Scientist: The binder covers a charged patch of arsenate reductase, a glutaredoxin-dependent enzyme from Actinomycetota, where arginine-rich loops meet short stretches of helix.

The target sequence is: MDPVTVFHNPRCSKSRGALELLRARGIEPVVVEYLKDPLDRAGLERILGATGVAPAALVRNDGRFRELGLDRADCATREQVVGVLLAHPELMERPVVFVGERAVIARPPEKVAELLD

The starting minibinder, 89 residues long, is: DKQKKEFKREVKGYDDEGDLDEIYNLSSKKLQRRLLKLVKKVAKKGPDKAEDAARDFLREVAKEDPENAEKIRETIKDVLKSAKKKAAQ

This is the structural model for those sequences.
Amino acid sequence: MDPVTVFHNPRCSKSRGALELLRARGIEPVVVEYLKDPLDRAGLERILGATGVAPAALVRNDGRFRELGLDRADCATREQVVGVLLAHPELMERPVVFVGERAVIARPPEKVAELLD
Amino acid sequence: DKQKKEFKREVKGYDDEGDLDEIYNLSSKKLQRRLLKLVKKVAKKGPDKAEDAARDFLREVAKEDPENAEKIRETIKDVLKSAKKKAAQ
């Protein structure tokens, strides 16, 4: 069976919902609380590669983004986004769910089903 | 910014996770005004009365901001769901 990993924020309802859906299917994922154990460069590159999202989509443009004085113009490329998320892991979009080498950002949580077929 | 302050006031209680704040920040001025109008309608008239406005908003988003359309659509769905839950109390 392919390994399953959830990059999890316990305060995020979508992140909790993804765990619930996996567990309801009898799957116990490896849970990574990335705010406690931040991703390194290789981990962030793996997320971008496996999800296939535009790099900017991995960075949240929320109140914290604005508090840090960041500019969306500086979060366009892969390298820029990796740099931002190394410095500010709280800005990473969540949850990110892996099944083997395939991944999605599970928003909504039901997107995890795409990985299970 | 007065519009941004009004927006944050209107979404209080719906936006603890910052998802609405995020789509507001990603949106053009035109879409920001439309989003504010939509959230005010949800608050004042309830989610059922706001369904047509939400659909029209999302149609405009799909045309003007296709890159963010999925994220915005899912956030609006969550808002309507949350508002329906509140209305059922």

How does it sit?

Colleague: All structures and outcomes here are computed, with binding predicted from a model's assessment of the interface and never measured. The binder's second helix lies along target residues 60 to 63 and reaches Ser13, Lys14 and Arg107. Its first and fifth helices add contacts on the flanks.

Scientist: Each variant is compared with the parent, the best design so far, and replacements are always in the binder. What about p.Glu70Lys with p.Lys71Phe, in helix 5?

Colleague: The pair is expected to hurt. Glu70 and Lys71 form salt bridges with target Lys111 and Glu93, respectively. Reversing one charge and removing the other plausibly undoes that pairing, though the variant has no reliable placement to inspect.

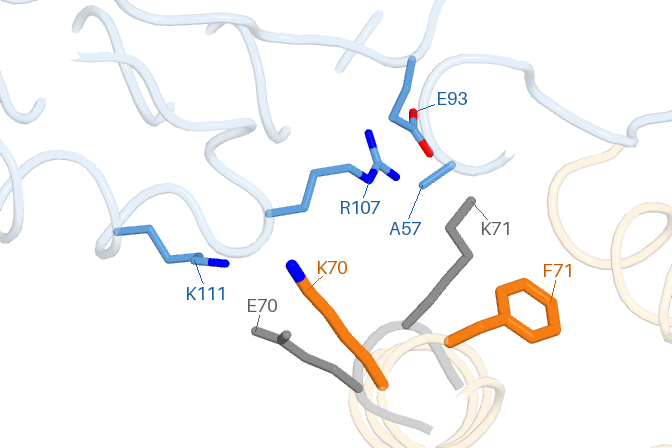
p.Glu70Lys and p.Lys71Phe overlaid on the parent's pose near target Glu93 and Lys111, with old side chains gray, new ones orange and target residues blue. Here and below, any dashes link polar atoms that lie close in one sampled model; the discussion ignores those that don't recur across predictions.

Scientist: And p.Lys4Val in helix 1, with p.Lys71Tyr?

Colleague: That is inferior by the score. Valine removes a positive charge near target Arg66, but tyrosine cannot keep the salt bridge to target Glu93. The binding position is uncertain, so neither replacement can be singled out.

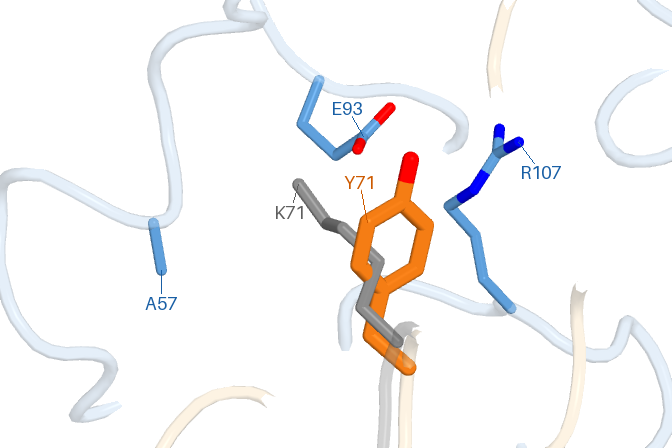
p.Lys71Tyr overlaid on the parent's pose, beside target Ala57, Glu93 and Arg107.

Scientist: What happens with p.Glu17Pro and p.Gly18Asp, at the start of helix 2?

Colleague: They are expected to help, and this variant becomes the parent. Glu17 rests on target Cys12 and Ser13, whereas Pro17 makes no lasting contact. The binder shifts, and its Asp16 takes over hydrogen bonding to Ser13. Where Gly18 only grazes the target, Asp18 forms a salt bridge with Arg94 and a backbone hydrogen bond to Arg60. Binder Glu22 gains contact with target Asp62, while binder Glu74 leaves target Pro108. Proline often suits a helix's first turn, so it may help position the neighboring acids.

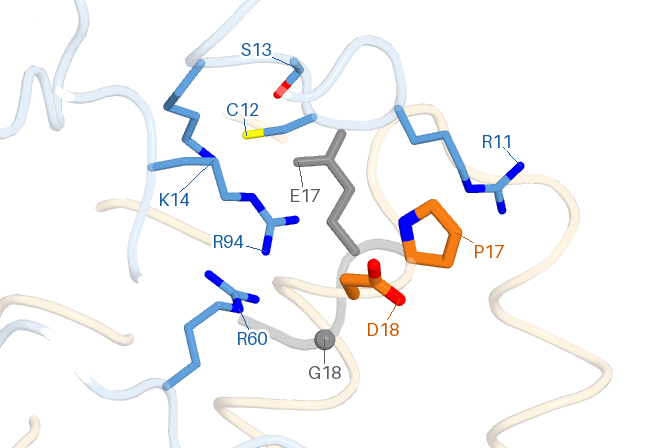
p.Glu17Pro and p.Gly18Asp near target Cys12, Ser13, Arg60 and Arg94.

Scientist: How about p.Asp15Arg, in the preceding loop, with p.Asp19Asn?

Colleague: This is far inferior by the score, with no dependable docking. Asp19 forms salt bridges with target Lys14, Arg60 and Arg107, and asparagine offers similar size without the charge. Asp15 only brushes target Arg11, Ser13 and Arg16, but an arginine there might be repelled.

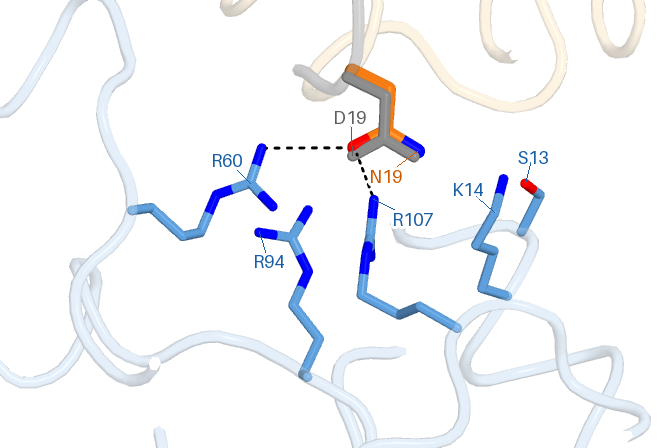
p.Asp19Asn among target Lys14, Arg60 and Arg107.

Scientist: Suppose position 19 stays acidic: p.Asp19Glu with p.Asp15Trp?

Colleague: Those are expected to hurt badly, and the binder again finds no convincing position. Glutamate may be too long for the basic cluster that Asp19 meets, or tryptophan too bulky for the loop. Both variants at position 19 also remove Asp15, so the cause stays open.

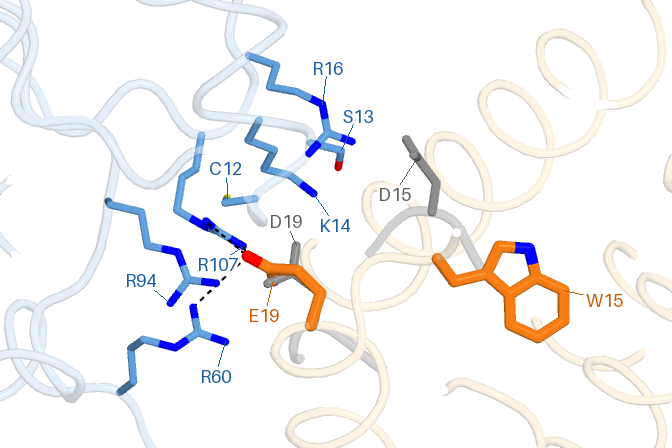
p.Asp19Glu and p.Asp15Trp near target Lys14, Arg16, Arg60 and Arg107.

Scientist: What of p.Asp21Glu in helix 2, with p.Asp78Ala in helix 5?

Colleague: The score is essentially unchanged, and the parent stays. Asp21 hydrogen-bonds to the backbone of target Gly63, which Glu21 hardly reaches here. Alanine gives up Asp78's packing and salt bridge with target Lys14. These contacts seem dispensable in this parent, unless opposing effects cancel.

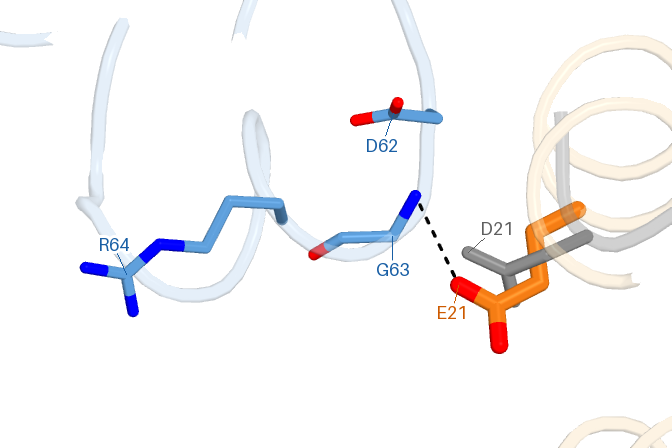
p.Asp21Glu beside target Asp62, Gly63 and Arg64.

Scientist: And p.Asp21Glu paired with p.Asp16Thr?

Colleague: That combination is expected to hurt a great deal, and no trustworthy arrangement emerges. In the parent, loop residue Asp16 nestles against target Cys12 and Ser13, hydrogen-bonding to the serine's backbone and side chain. Since Glu21 is tolerated alongside Ala78, suspicion falls on the branched, uncharged threonine.

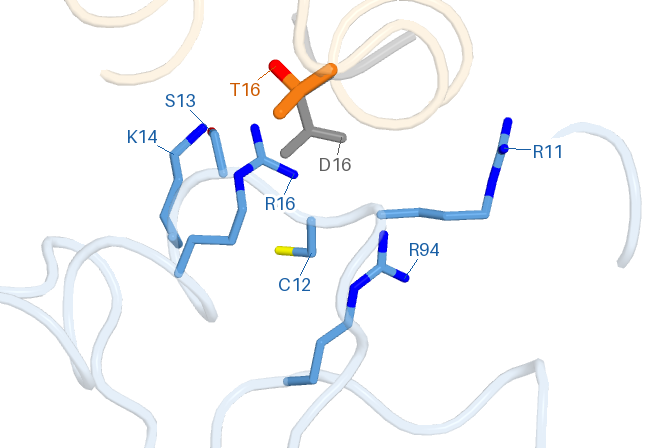
p.Asp16Thr overlaid on the parent's pose near target Cys12, Ser13 and Lys14.

Scientist: What about p.Asp16His with p.Lys71Asn?

Colleague: It is much inferior by the score, and its placement is unresolved. Lys71 scarcely meets target Glu93 in this parent, so losing Asp16's hold on target Ser13 is the likelier cause. A histidine ring may fit poorly where the small acid sits.

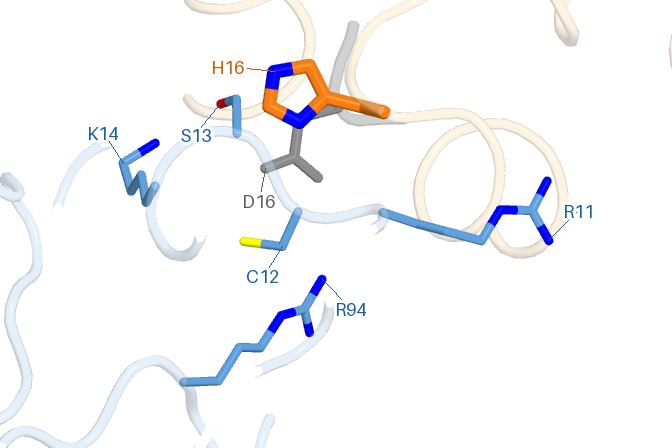
p.Asp16His near target Cys12, Ser13 and Lys14.

Scientist: Then p.Asp16Ser with p.Asp18Glu?

Colleague: These are expected to hurt. Ser16 keeps the hydrogen bonds to target Ser13 but loses the packing there and on Cys12. Glu18 retains Asp18's links to target Arg60 and Arg94 and adds a salt bridge to Arg11, while binder Asp78 stops packing against target Lys14. Hydrogen bonds alone may not substitute for Asp16's fit and charge, though the longer Glu18 could also contribute.

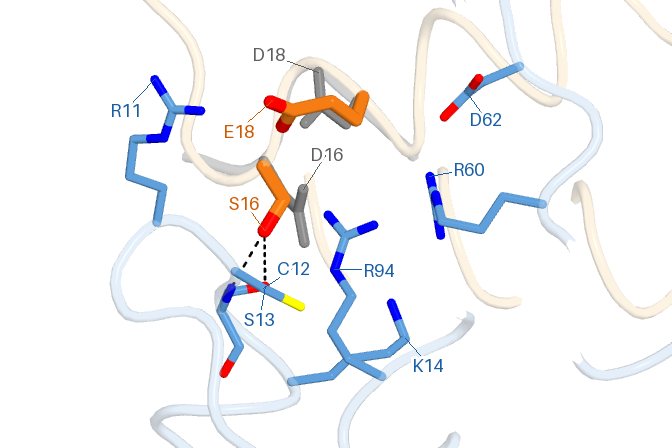
p.Asp16Ser and p.Asp18Glu near target Arg11, Ser13, Arg60 and Arg94.

Scientist: How does p.Lys4Phe with p.Asp21Glu fare?

Colleague: It is far superior by the score and becomes the parent. Lys4 holds a positive charge near target Arg66, whereas Phe4 lies against Arg66 and Gly63. An aromatic face suits both an arginine side chain and the backbone that glycine leaves exposed. Glu21 keeps the hydrogen bond to Gly63 and now also packs against it and target Asp62. Binder Asp1 gains a salt bridge to Arg66 and binder Asp18 contacts Asp62, although binder Leu26 loosens from target Asn61. Glu21 brings no gain in its earlier pairings, which suggests that Phe4 matters, perhaps in cooperation with it.

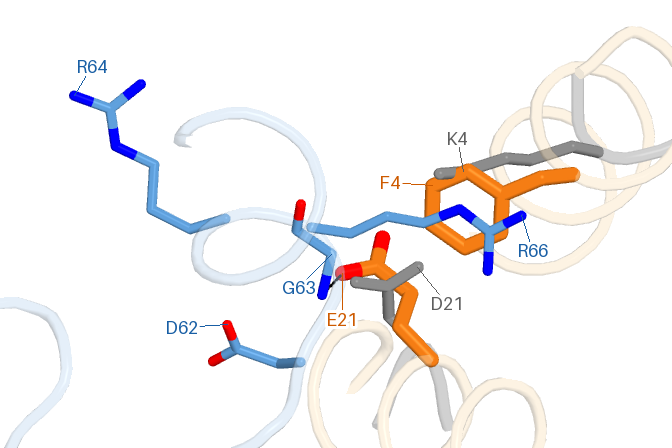
p.Lys4Phe and p.Asp21Glu against target Asp62, Gly63 and Arg66.

Scientist: What about p.Leu26Met in helix 2, with p.Val79Phe in helix 5?

Colleague: They are expected to help, so both carry into a new parent. Leu26 only skims target Asn61, and Met26, Val79 and Phe79 have no persistent target contact. Binder Glu22 gains packing against target Arg60. The contacts explain little, though altered packing within the binder could be responsible.

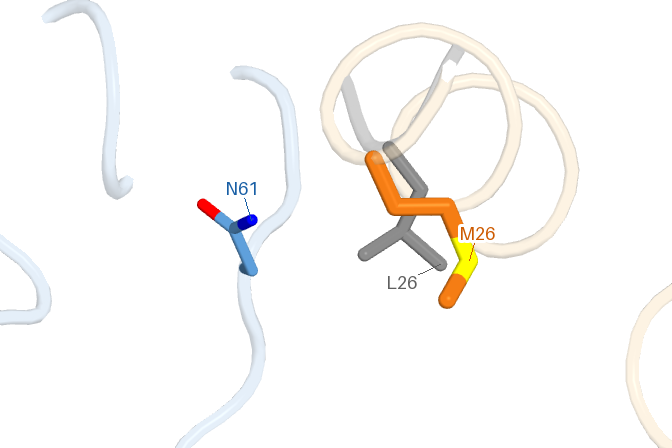
p.Leu26Met near target Asn61.

Scientist: And reverting with p.Phe4Lys, together with p.Glu22Val?

Colleague: By the score, that is greatly inferior. Lysine again faces target Arg66 with a like charge, and binder Asp1 loses its bridge there. Glu22 spans target Arg60, Asn61 and Asp62, hydrogen-bonding to Asn61's backbone, while the short, nonpolar valine touches only Asp62. Binder Asp18 also loses packing on Asp62. New contact between binder Asn25 and Arg66 apparently cannot compensate.

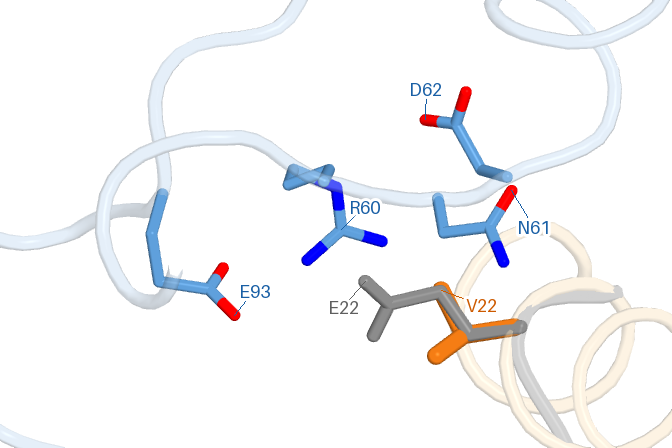
p.Glu22Val beside target Arg60, Asn61 and Asp62.

Scientist: What if position 4 stays aromatic, with p.Phe4Tyr and p.Glu21Arg?

Colleague: The pair is expected to hurt severely. Tyr4 keeps contact with target Arg66 but not Gly63. Arg21 touches Gly63, yet lacks Glu21's hydrogen bond to it and the packing on target Asp62. Arginine cannot accept a hydrogen bond as a carboxylate does, which may account for part of the drop.

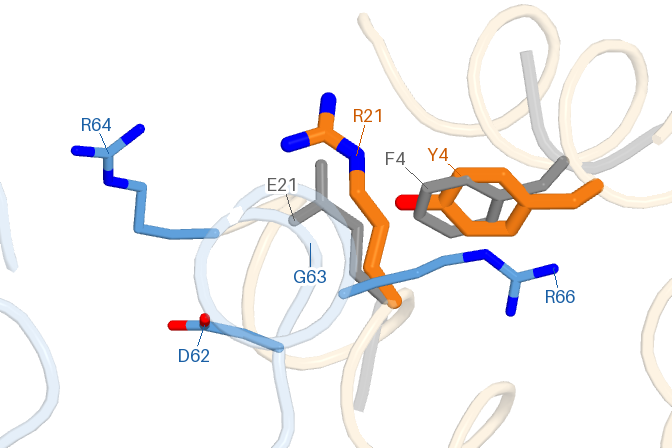
p.Phe4Tyr and p.Glu21Arg near target Asp62, Gly63 and Arg66.

Scientist: And two aliphatic side chains, p.Phe4Leu and p.Glu21Ile?

Colleague: That variant is far inferior by the score. Leu4 retains only target Arg66 and Ile21 only target Asp62, so both let go of Gly63. Salt bridges from binder Lys8 to target Glu67 and from binder Asp18 to target Arg60 also disappear, as does Asp18's packing on Asp62. Hydrophobicity alone seems insufficient here.

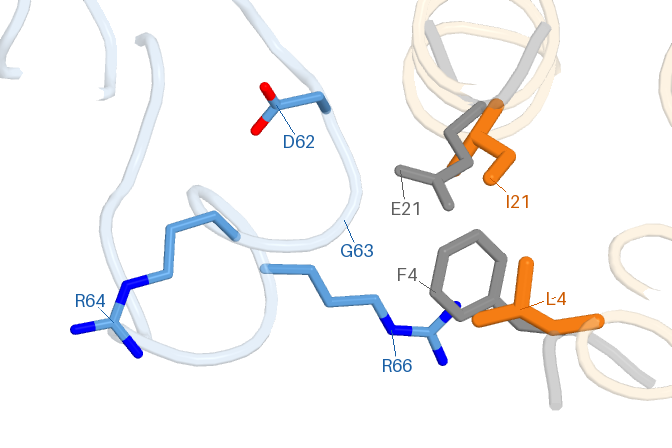
p.Phe4Leu and p.Glu21Ile near target Asp62, Gly63 and Arg66.

Scientist: What do p.Asp16Glu and p.Glu21Gln do?

Colleague: They are expected to hurt considerably. Glu16 still bonds to target Ser13 and adds packing on Cys12, but its salt bridge goes to target Arg94 instead of Lys14. Gln21 reproduces Glu21's contacts, while binder Glu22 loses target Asp62. Such modest contact changes do not explain so large a drop, although length at 16 or charge at 21 may matter.

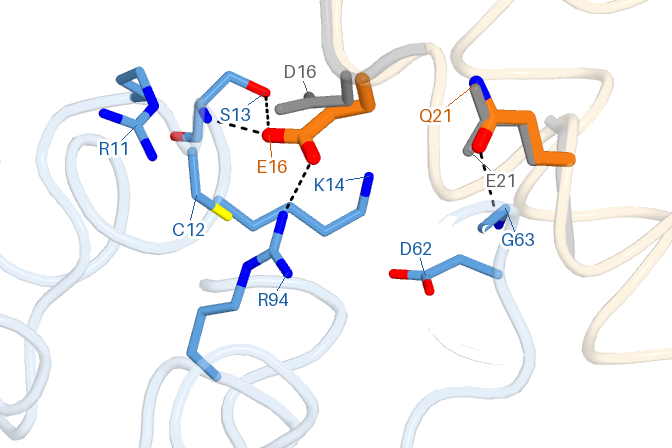
p.Asp16Glu and p.Glu21Gln with target Ser13, Lys14, Asp62, Gly63 and Arg94.

Scientist: How about p.Phe4Trp with p.Glu22Arg?

Colleague: The result is inferior by the score. Trp4 preserves contact with target Gly63 and Arg66, and binder Asn25 gains packing on Arg66. Arg22 turns Glu22's unfavorable proximity to target Glu93 into a salt bridge, but brings positive charge near target Arg60 and Arg107. It still touches target Asn61, without the backbone hydrogen bond. That exchange is the likelier cost, though tryptophan is not tested alone.

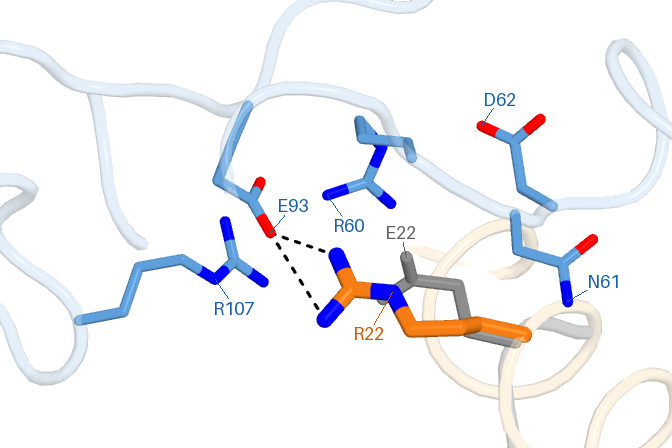
p.Glu22Arg among target Arg60, Asn61, Glu93 and Arg107.

Scientist: And p.Asp1Glu, at the N terminus, with p.Asp78Leu?

Colleague: Together they are expected to hurt sharply. Glu1 keeps the salt bridge to target Arg66. Leu78 loses the one to target Lys14, and binder Asp16 loses its own bridge to that lysine. Since Ala78 is tolerated in an earlier parent, the missing charge is an incomplete explanation. Leucine's bulk or the changed parent may matter.

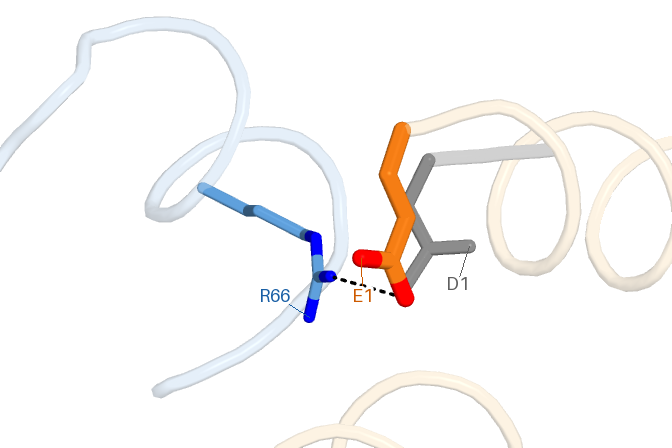
p.Asp1Glu beside target Arg66.

Scientist: What about p.Leu35Phe in helix 3, with p.Ser82Ala in helix 5?

Colleague: That comes out inferior by the score. Neither position holds a contact with the target before or after, but binder Glu22 loses its packing on target Arg60. An indirect change in the binder's shape is possible, though the contacts cannot establish it.

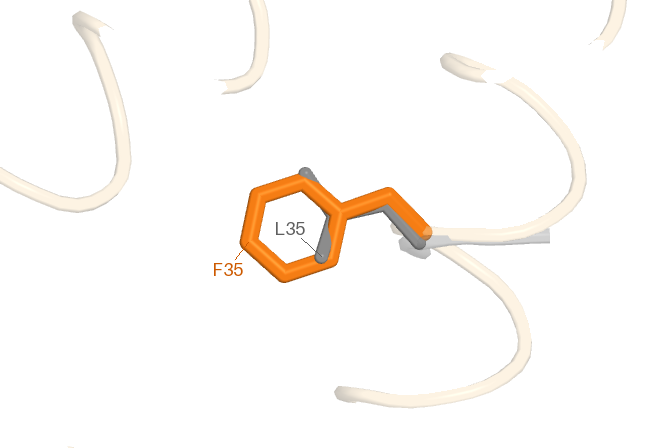
p.Leu35Phe, with no target residue near enough to be drawn.

Scientist: And p.Phe4Gln with p.Asp78Gln?

Colleague: These are expected to hurt substantially. Gln4 touches target Arg66 but leaves Gly63, and Gln78 merely grazes target Ser13 and Lys14, without Asp78's salt bridge. Binder Glu21 loses its packing on target Asp62 and its hydrogen bond to Gly63, and binder Glu22 loosens from target Arg60. This suggests that Phe4 may help seat its neighbors, although the change at 78 could share the blame.

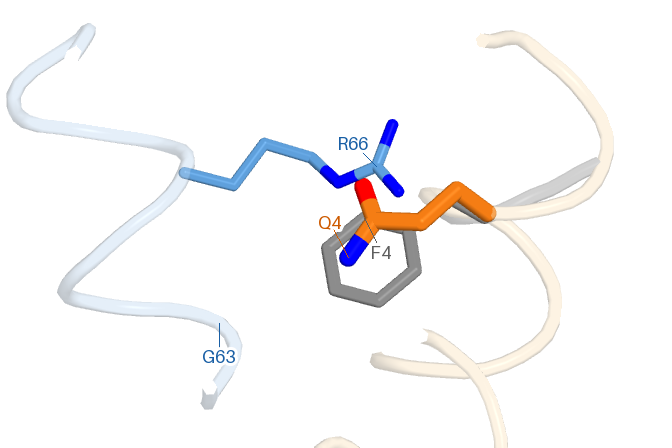
p.Phe4Gln near target Gly63 and Arg66.

Scientist: Which design is best overall?

Colleague: The one carrying p.Lys4Phe, p.Glu17Pro, p.Gly18Asp, p.Asp21Glu, p.Leu26Met and p.Val79Phe. It is far superior to the start by the score, with a confidently predicted interface.

Its sequence is: DKQFKEFKREVKGYDDPDDLEEIYNMSSKKLQRRLLKLVKKVAKKGPDKAEDAARDFLREVAKEDPENAEKIRETIKDFLKSAKKKAAQ

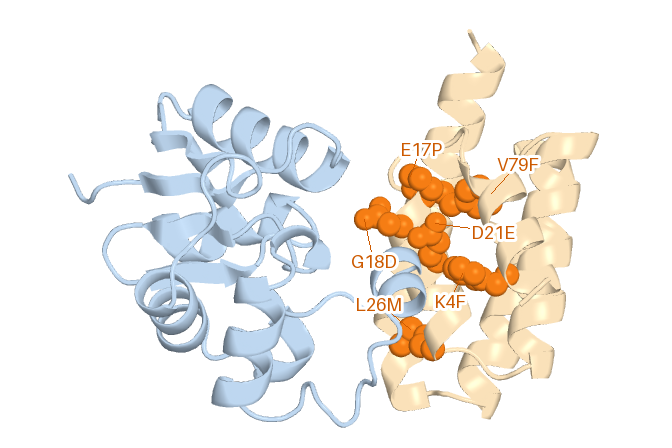
The final complex, with the target pale blue, the binder pale orange and side chains that differ from the start as orange spheres.

Scientist: So what does this target want from a binder?

Colleague: The predictions favor an acidic loop and helix facing its basic patch. Binder Asp16 holds target Ser13 and Lys14, Asp18 pairs with target Arg60 and Arg94, and Asp19 meets target Lys14, Arg60 and Arg107. Aspartate is preferred over every alternative tried at those positions in the binder's shifted arrangement.

Along target residues 60 to 63, they favor the longer binder Glu21 and Glu22, which combine packing with hydrogen bonds to the target's backbone, supported by binder Asn25. Binder position 4 does best with phenylalanine, covering target Gly63 and Arg66 together. At the edges, binder Asp1, Lys8 and Asp78 pair with target Arg66, Glu67 and Lys14, respectively. Binder Pro17, Met26 and Phe79 may contribute indirectly.

The predictions argue against positive charges near the target's arginines, aliphatic substitutes for the two glutamates, and assuming that aspartate and glutamate are interchangeable. Because every variant combines two replacements, these preferences for individual positions remain inferences.